On one helix of DsrH, a protein from the bacterium Bermanella, an aspartate faces the binding site. It is an acidic residue beside a patch of methionines and a valine, so a binder here has to satisfy a charge and cover a greasy surface at once. The binder is a 93-residue minibinder built mostly of strands. Everything below is computed, not measured: the structures are models, and so is every verdict on binding.

Target, DsrH: MSHSNNLHLVQRSPFTHSSLKDCLNVASENDSILLMQDGVFALQQSLNPKQAIYAIKADCLARGLDTNLQNVQYLSMDEMVTLCSQHKQSISWF
Starting binder: DKKIRLYVVANEFDGRLNVNAWVLYDDGRYRQARVFIEEDDDGRYNLRFEFLDDDGRLRVVPLSNFKNDKSAAVIEIDDDGRRRTTYFDDDDQ

Predicted structure:
Amino acid sequence: MSHSNNLHLVQRSPFTHSSLKDCLNVASENDSILLMQDGVFALQQSLNPKQAIYAIKADCLARGLDTNLQNVQYLSMDEMVTLCSQHKQSISWF
Amino acid sequence: DKKIRLYVVANEFDGRLNVNAWVLYDDGRYRQARVFIEEDDDGRYNLRFEFLDDDGRLRVVPLSNFKNDKSAAVIEIDDDGRRRTTYFDDDDQ
């Protein structure tokens, strides 16, 4: 039951790619979204998805992005692989 | 003198294994590694990860006999050359 949800790894900026849009069109409400690399630029938009939102903290810091947004859980890469193991599968969007 | 910490995430979709990998540099930044995948007759995968280290030298890290039921792995190679691989199962049976 706790592993029936998918984790979506979104790695491209919504300003240059449709990866996040495509992901949100297919993600279930119980899925999670992990923003990595340039995907963290999605945090510059207003995001109100039903899914839990995670972001790689190092990617945010490298890009000068806020790491204190209340609706975002910021992760290390160690925490990212743990999160992958807690989901049914990880789907990469690039 | 060079530690390696490589993060590997995998999923199987439409009969194909999709693998992403990232290498941690000493300054805490991450860069995506190139991934090469060879499937054997037993349904196991021989993976090879290529990336440039902090000095710009090409590093090659193999991961043999990867099973498609793993969601992730972390590969550590310490400065003595000792290797440790930790697997993360996506099997929830």

That aspartate is the target's D78. In the starting model, the binder's R5 forms a salt bridge with it and Y7 adds a hydrogen bond. Around them, the binder's W22 packs on the target's M36, M77 and M80, while F88 covers V81 and S85. The binder's N11 and N20 reach the target's S90 and S92. This starting design is the first parent, and each new design is compared with the best one so far.

What happens when the binder's loop residue D92, near the end of the chain, becomes asparagine (D92N)? A large predicted loss, so the parent stays. D92 makes no steady contact with the target, and the model of the new design never settles into a trustworthy pose. The contacts don't explain the drop.

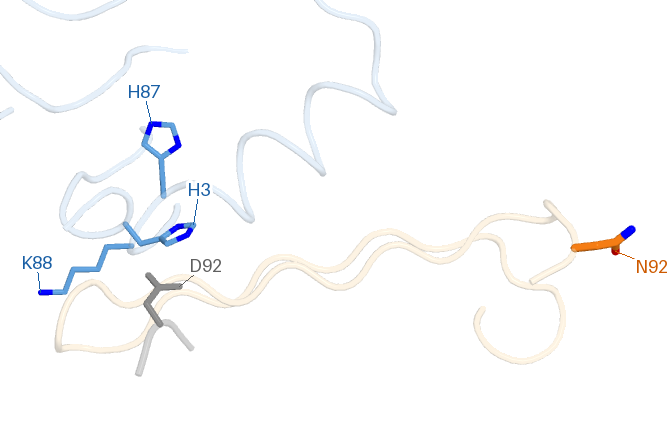
D92N in orange over the old side chain in gray, laid onto the parent's pose, with the target's H3, H87 and K88 in blue. Here and below, any dashes link polar atoms that lie close in one sampled model; the text counts only contacts that most of the models share.

Can two polar binder residues turn greasy, with N11L on strand 1 and Q32L on strand 3? Together they are expected to hurt badly, and the parent is kept. N11 packs on the target's S90, while Q32 only grazes Q11. With both changed, the predicted pose is no longer reliable. Leucine may suit the polar S90 poorly, but the pair can't be separated.

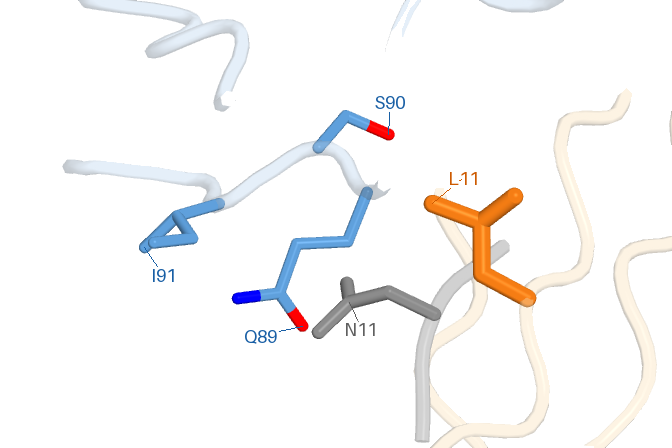
N11L beside the target's Q89, S90 and I91.

What does reversing a charge do in the binder's end loop, with D90R? This one is a predicted gain, and the design becomes the new parent. D90 brushes the target's K88, and R90 brushes both K88 and S85. Attraction to K88 can't be the reason, since both side chains are positive. A likelier source is next door, where the binder's D91 gains a backbone-to-backbone hydrogen bond with S85, even as F88 loses its packing there.

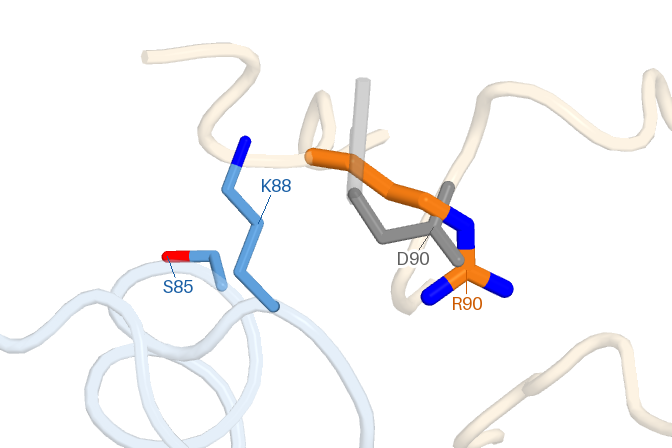
D90R near the target's S85 and K88.

How does the site take Y7E on strand 1 together with D91L in the end loop? Very poorly, by prediction, and the parent stands. Y7 packs on the target's M77, D78 and V81 and hydrogen-bonds to D78; D91 holds its backbone bond to S85 and packs on Q86. The new model gives no dependable pose. A negative glutamate facing the negative D78 probably contributes, though D91L may too.

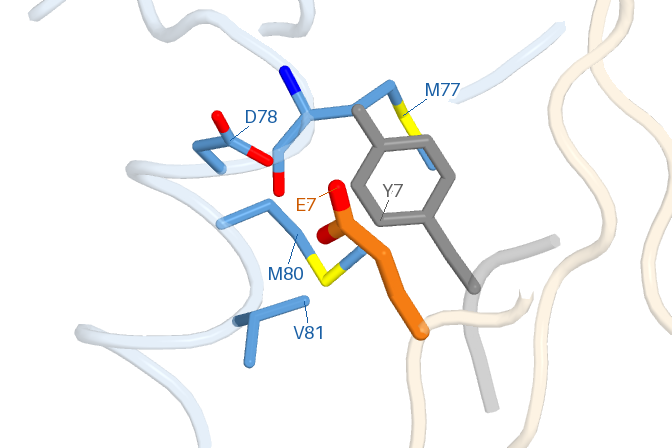
Y7E facing the target's M77, D78, M80 and V81.

Does the binder need its arginines at R5 on strand 1 and R29 on strand 3, or will R5S with R29E do? The pair brings a large predicted loss and is dropped. R5 gives up its salt bridge with D78, and S5 touches nothing steadily. R29's light touch on the target's A62 vanishes as well. Serine has no charge to offer D78, which is the likelier cause, though R29E is not ruled out.

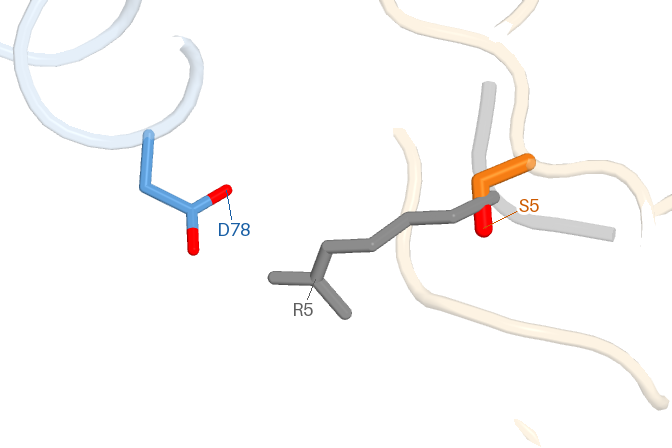
R5S next to the target's D78.

What if R31L on strand 3 is joined by S71N on strand 7? The design is predicted to bind less well, so the parent remains. R31 loses a faint touch on the target's Q37. S71 trades its packing on S85 for a side-chain hydrogen bond to the backbone of C84. Elsewhere, the binder's Y30 comes away from M36 and Q37. The new bond apparently doesn't make up for what is lost, but which mutation does the damage is unclear.

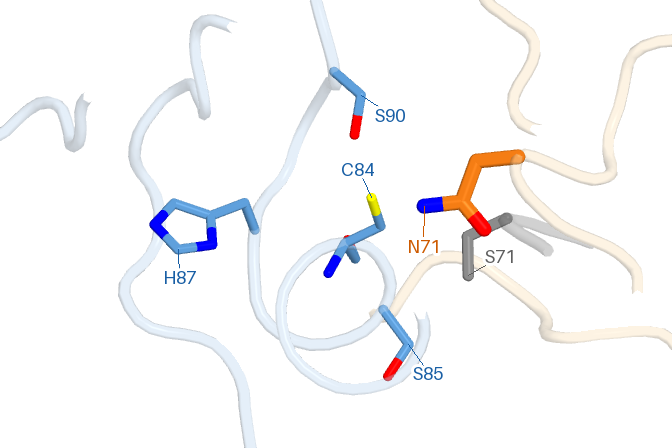
S71N among the target's C84, S85, H87 and S90.

Does D92N behave the same way now that the parent carries R90? No: this time the prediction is essentially unchanged, and the parent is kept. D92 only skims the target's K88, and N92 makes no steady contact at all. So slight a touch probably leaves little to lose. The same mutation was predicted to be very harmful in the starting design, so its effect depends on its surroundings.

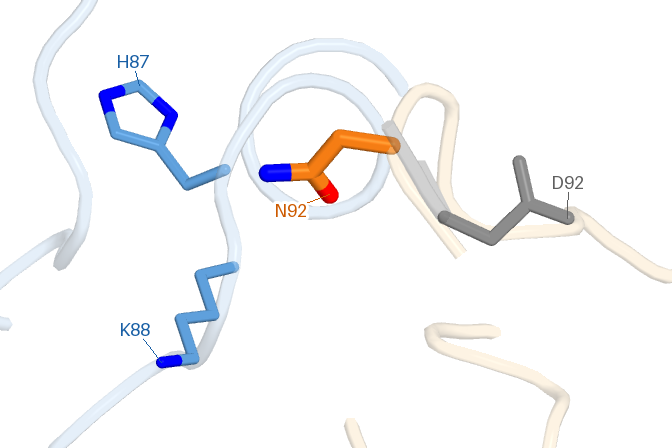
D92N near the target's H87 and K88, in the design that carries R90.

Can the binder trade two hydrogen-bonding side chains for smaller or greasier ones, with Y7A on strand 1 and N20V on strand 2? The pair is expected to hurt, and the parent holds. A7 keeps only a light touch on V81, losing the bond to D78 and the packing on M77. V20 brushes S92 and F94 but no longer hydrogen-bonds to S92. The binder's L24 does gain M77, but A72 loses V81 and D91 loses its bond to S85. Alanine is probably too small to fill tyrosine's place.

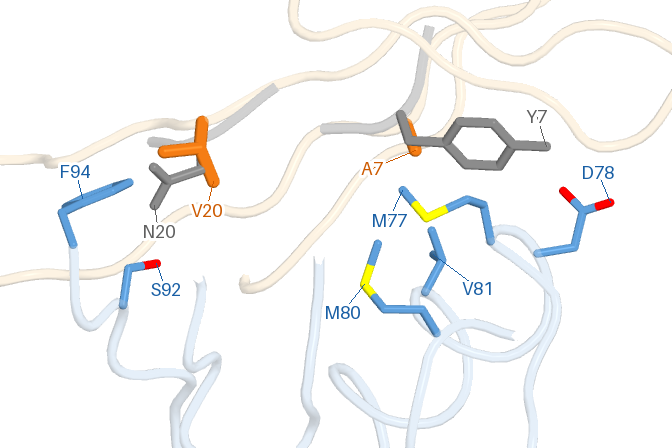
Y7A and N20V with the target's M77, D78, M80, V81, S92 and F94.

How much rests on the aromatic ring of F88, on strand 8, if F88S is the only mutation? A great deal, by prediction: the loss is large, and the parent stays. F88 packs on the target's V81, whereas S88 merely grazes V81 and S85. The binder's Y30 also lets go of I56. With nothing else mutated, the likely reason is that small, polar serine can't cover the greasy valine.

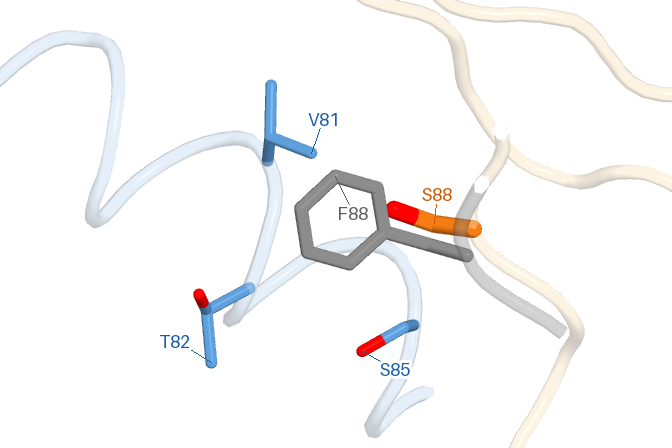
F88S against the target's V81, T82 and S85.

What do two modest mutations do, K67R in a loop and S71A on strand 7? They bring a predicted gain, and this design becomes the parent. Residue 67 makes no steady contact with the target before or after. A71 packs on S85 just as S71 does, and Y30 loses its packing on M36. The contacts don't account for the improvement, nor do they show which mutation earns it.

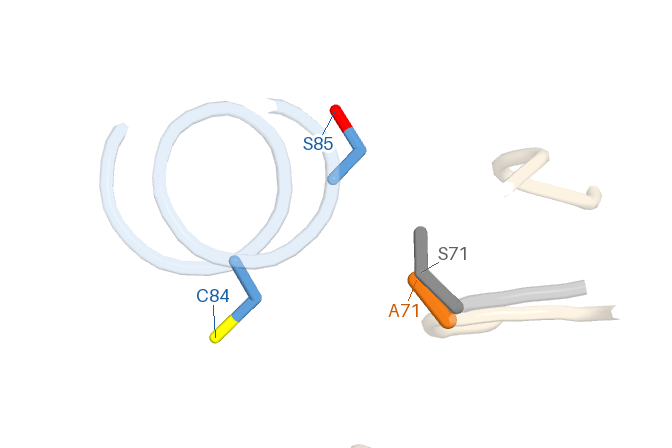
S71A beside the target's C84 and S85.

Would more bulk help, with G28F on strand 3 and R90W in the end loop? The prediction is a steep loss, and the parent is retained. F28 brushes the target's A58 no more firmly than G28 does. W90, however, packs on H87, K88 and Q89, where R90 only grazes its neighbors, and the binder's V74 gains V81. Extra contact evidently isn't enough, and nothing in the contacts shows why the design fares so badly.

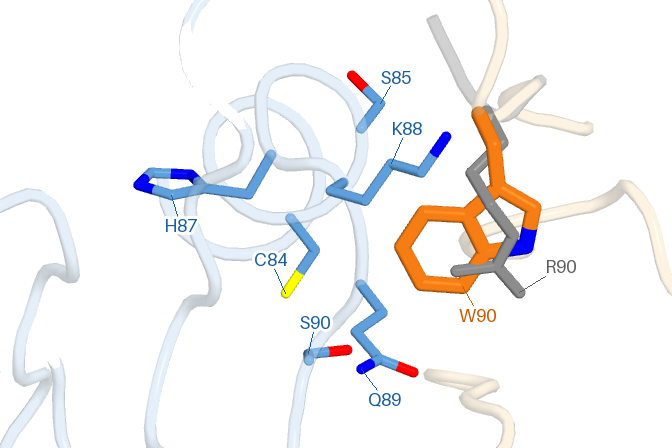
R90W among the target's C84, S85, H87, K88, Q89 and S90.

Is there room for a larger side chain at A72 on strand 7, with A72I alone? Apparently not: the design is predicted to be far worse, and the parent stays. I72 packs on V81, as A72 does, and adds C84 and S85. R90 even gains hydrogen bonds to S90 and to the backbone of C84. But the binder's V9 loses M80 and A71 loses S85, so the bigger side chain may be pushing its neighbors out of place.

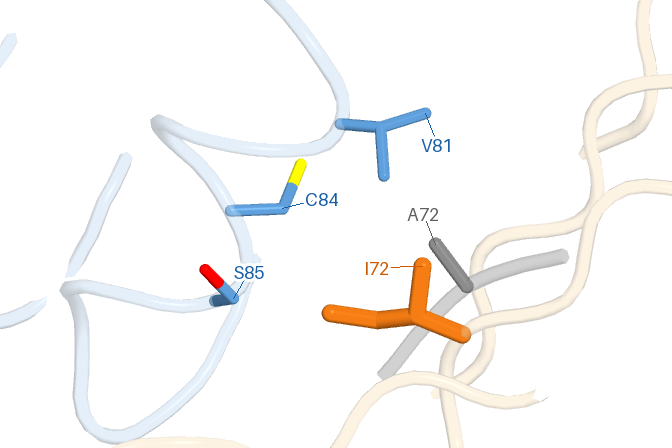
A72I against the target's V81, C84 and S85.

What if the binder's tryptophan turns acidic, with W22E on strand 2 and D91E in the end loop? A severe predicted loss follows, and the parent is unchanged. W22 packs on the target's M36, M77 and M80, and D91 bonds backbone to backbone with S85. The new design has no pose the model trusts. A charged glutamate is a poor match for a cluster of methionines, which probably matters, though D91E came along too.

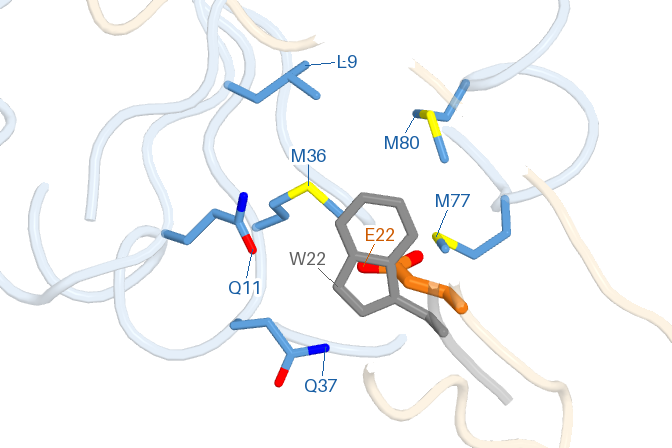
W22E laid onto the parent's pose, with the target's L9, Q11, M36, Q37, M77 and M80.

Can position 90 be greasy without being so large, as in R90L paired with E12V on strand 1? This is a predicted loss, and the parent is kept. V12 brushes the target's Q89 just as E12 does. L90 grazes only S85 and K88, where R90 also reaches H87, Q89 and S90. V74 gains V81, but D91's backbone bond to S85 is gone, which may be part of the cost.

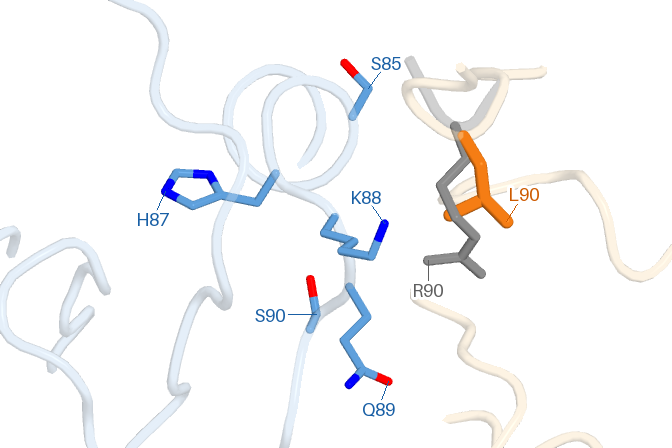
R90L with the target's S85, H87, K88, Q89 and S90.

Could histidine stand in for arginine on strand 1, with R5H joined by A72G on strand 7? The pair is expected to hurt severely, so the parent remains. H5 makes no steady contact, and the salt bridge with D78 is gone. G72 no longer packs on V81. Histidine is shorter than arginine and less reliably charged, a plausible reason, but the lost alanine could matter as well.

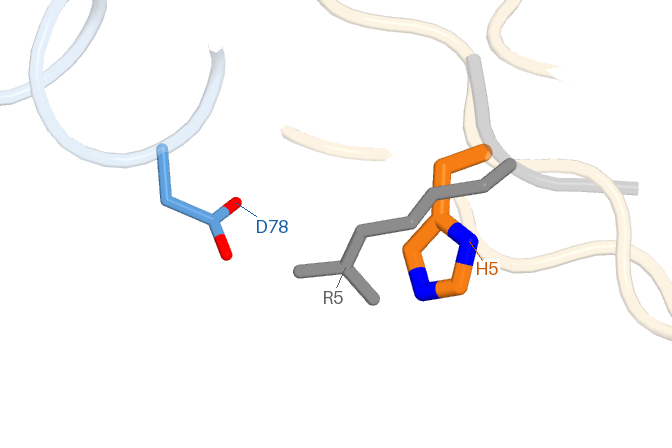
R5H near the target's D78.

What does a proline do on strand 3, with Q32P alongside another try at D92N? It is a predicted gain, and this design is the new parent. Q32 only grazes the target's Q11 and F94, while P32 packs on Q37. N92 lightly touches S4 and S85. The binder's N11 adds packing on Q89, and V74 on V81. The firmer contact at Q37 may help, but the two mutations aren't separated.

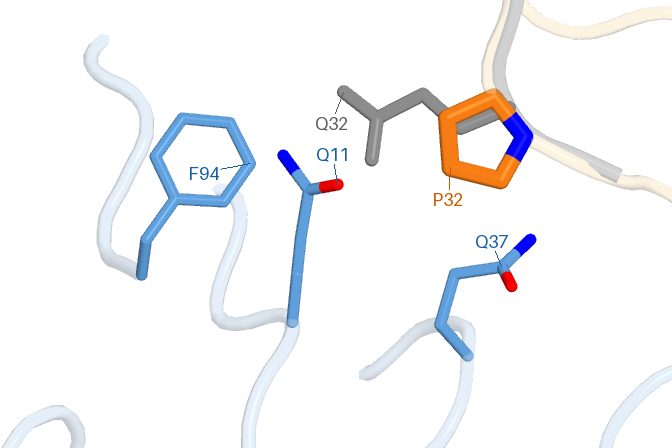
Q32P beside the target's Q11, Q37 and F94.

That last design is the best overall, and it is predicted to be far better than the starting one. It carries D90R, K67R, S71A, Q32P and D92N.

Final binder: DKKIRLYVVANEFDGRLNVNAWVLYDDGRYRPARVFIEEDDDGRYNLRFEFLDDDGRLRVVPLSNFRNDKAAAVIEIDDDGRRRTTYFDRDNQ

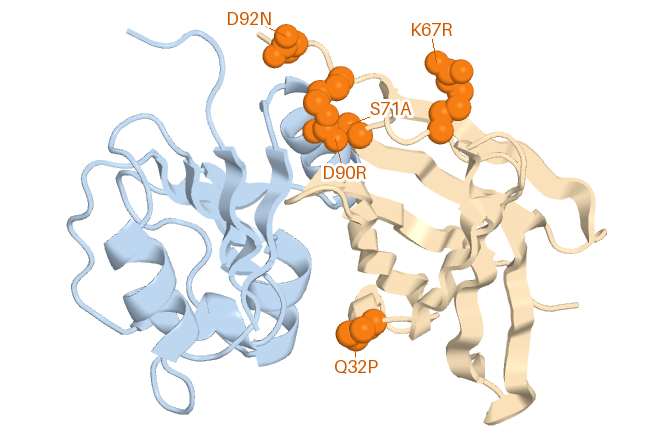
The whole final complex, with the target in pale blue, the binder in pale orange and the side chains that differ from the start as orange spheres.

So what does this target want from a binder? The predictions favor answering D78 first, with a positive arginine at position 5 and a tyrosine at 7 that can both pack and hydrogen-bond. Every replacement tried at either position fared worse, though always with a second mutation alongside.

Next comes greasy, aromatic cover. F88 over V81 has the clearest support, because F88S was tested alone. W22 over M36, M77 and M80 looks just as suitable, but its one replacement was paired.

Strand 7 favors small side chains. At 72, isoleucine alone was predicted to hurt badly, and glycine did no better in a pair, so alanine looks the right size. At 71, alanine came with a gain and asparagine with a loss, both in pairs.

Toward S90 and S92, polar N11 and N20 are the safer choices, and proline at 32 looks promising over Q37. In the end loop, arginine at 90 beat aspartate on its own, while tryptophan and leucine fell short in pairs. D92N depends on its setting.

The things to avoid are acids facing D78 or the methionines, extra bulk on strand 7, and the belief that more contacts always mean a better binder.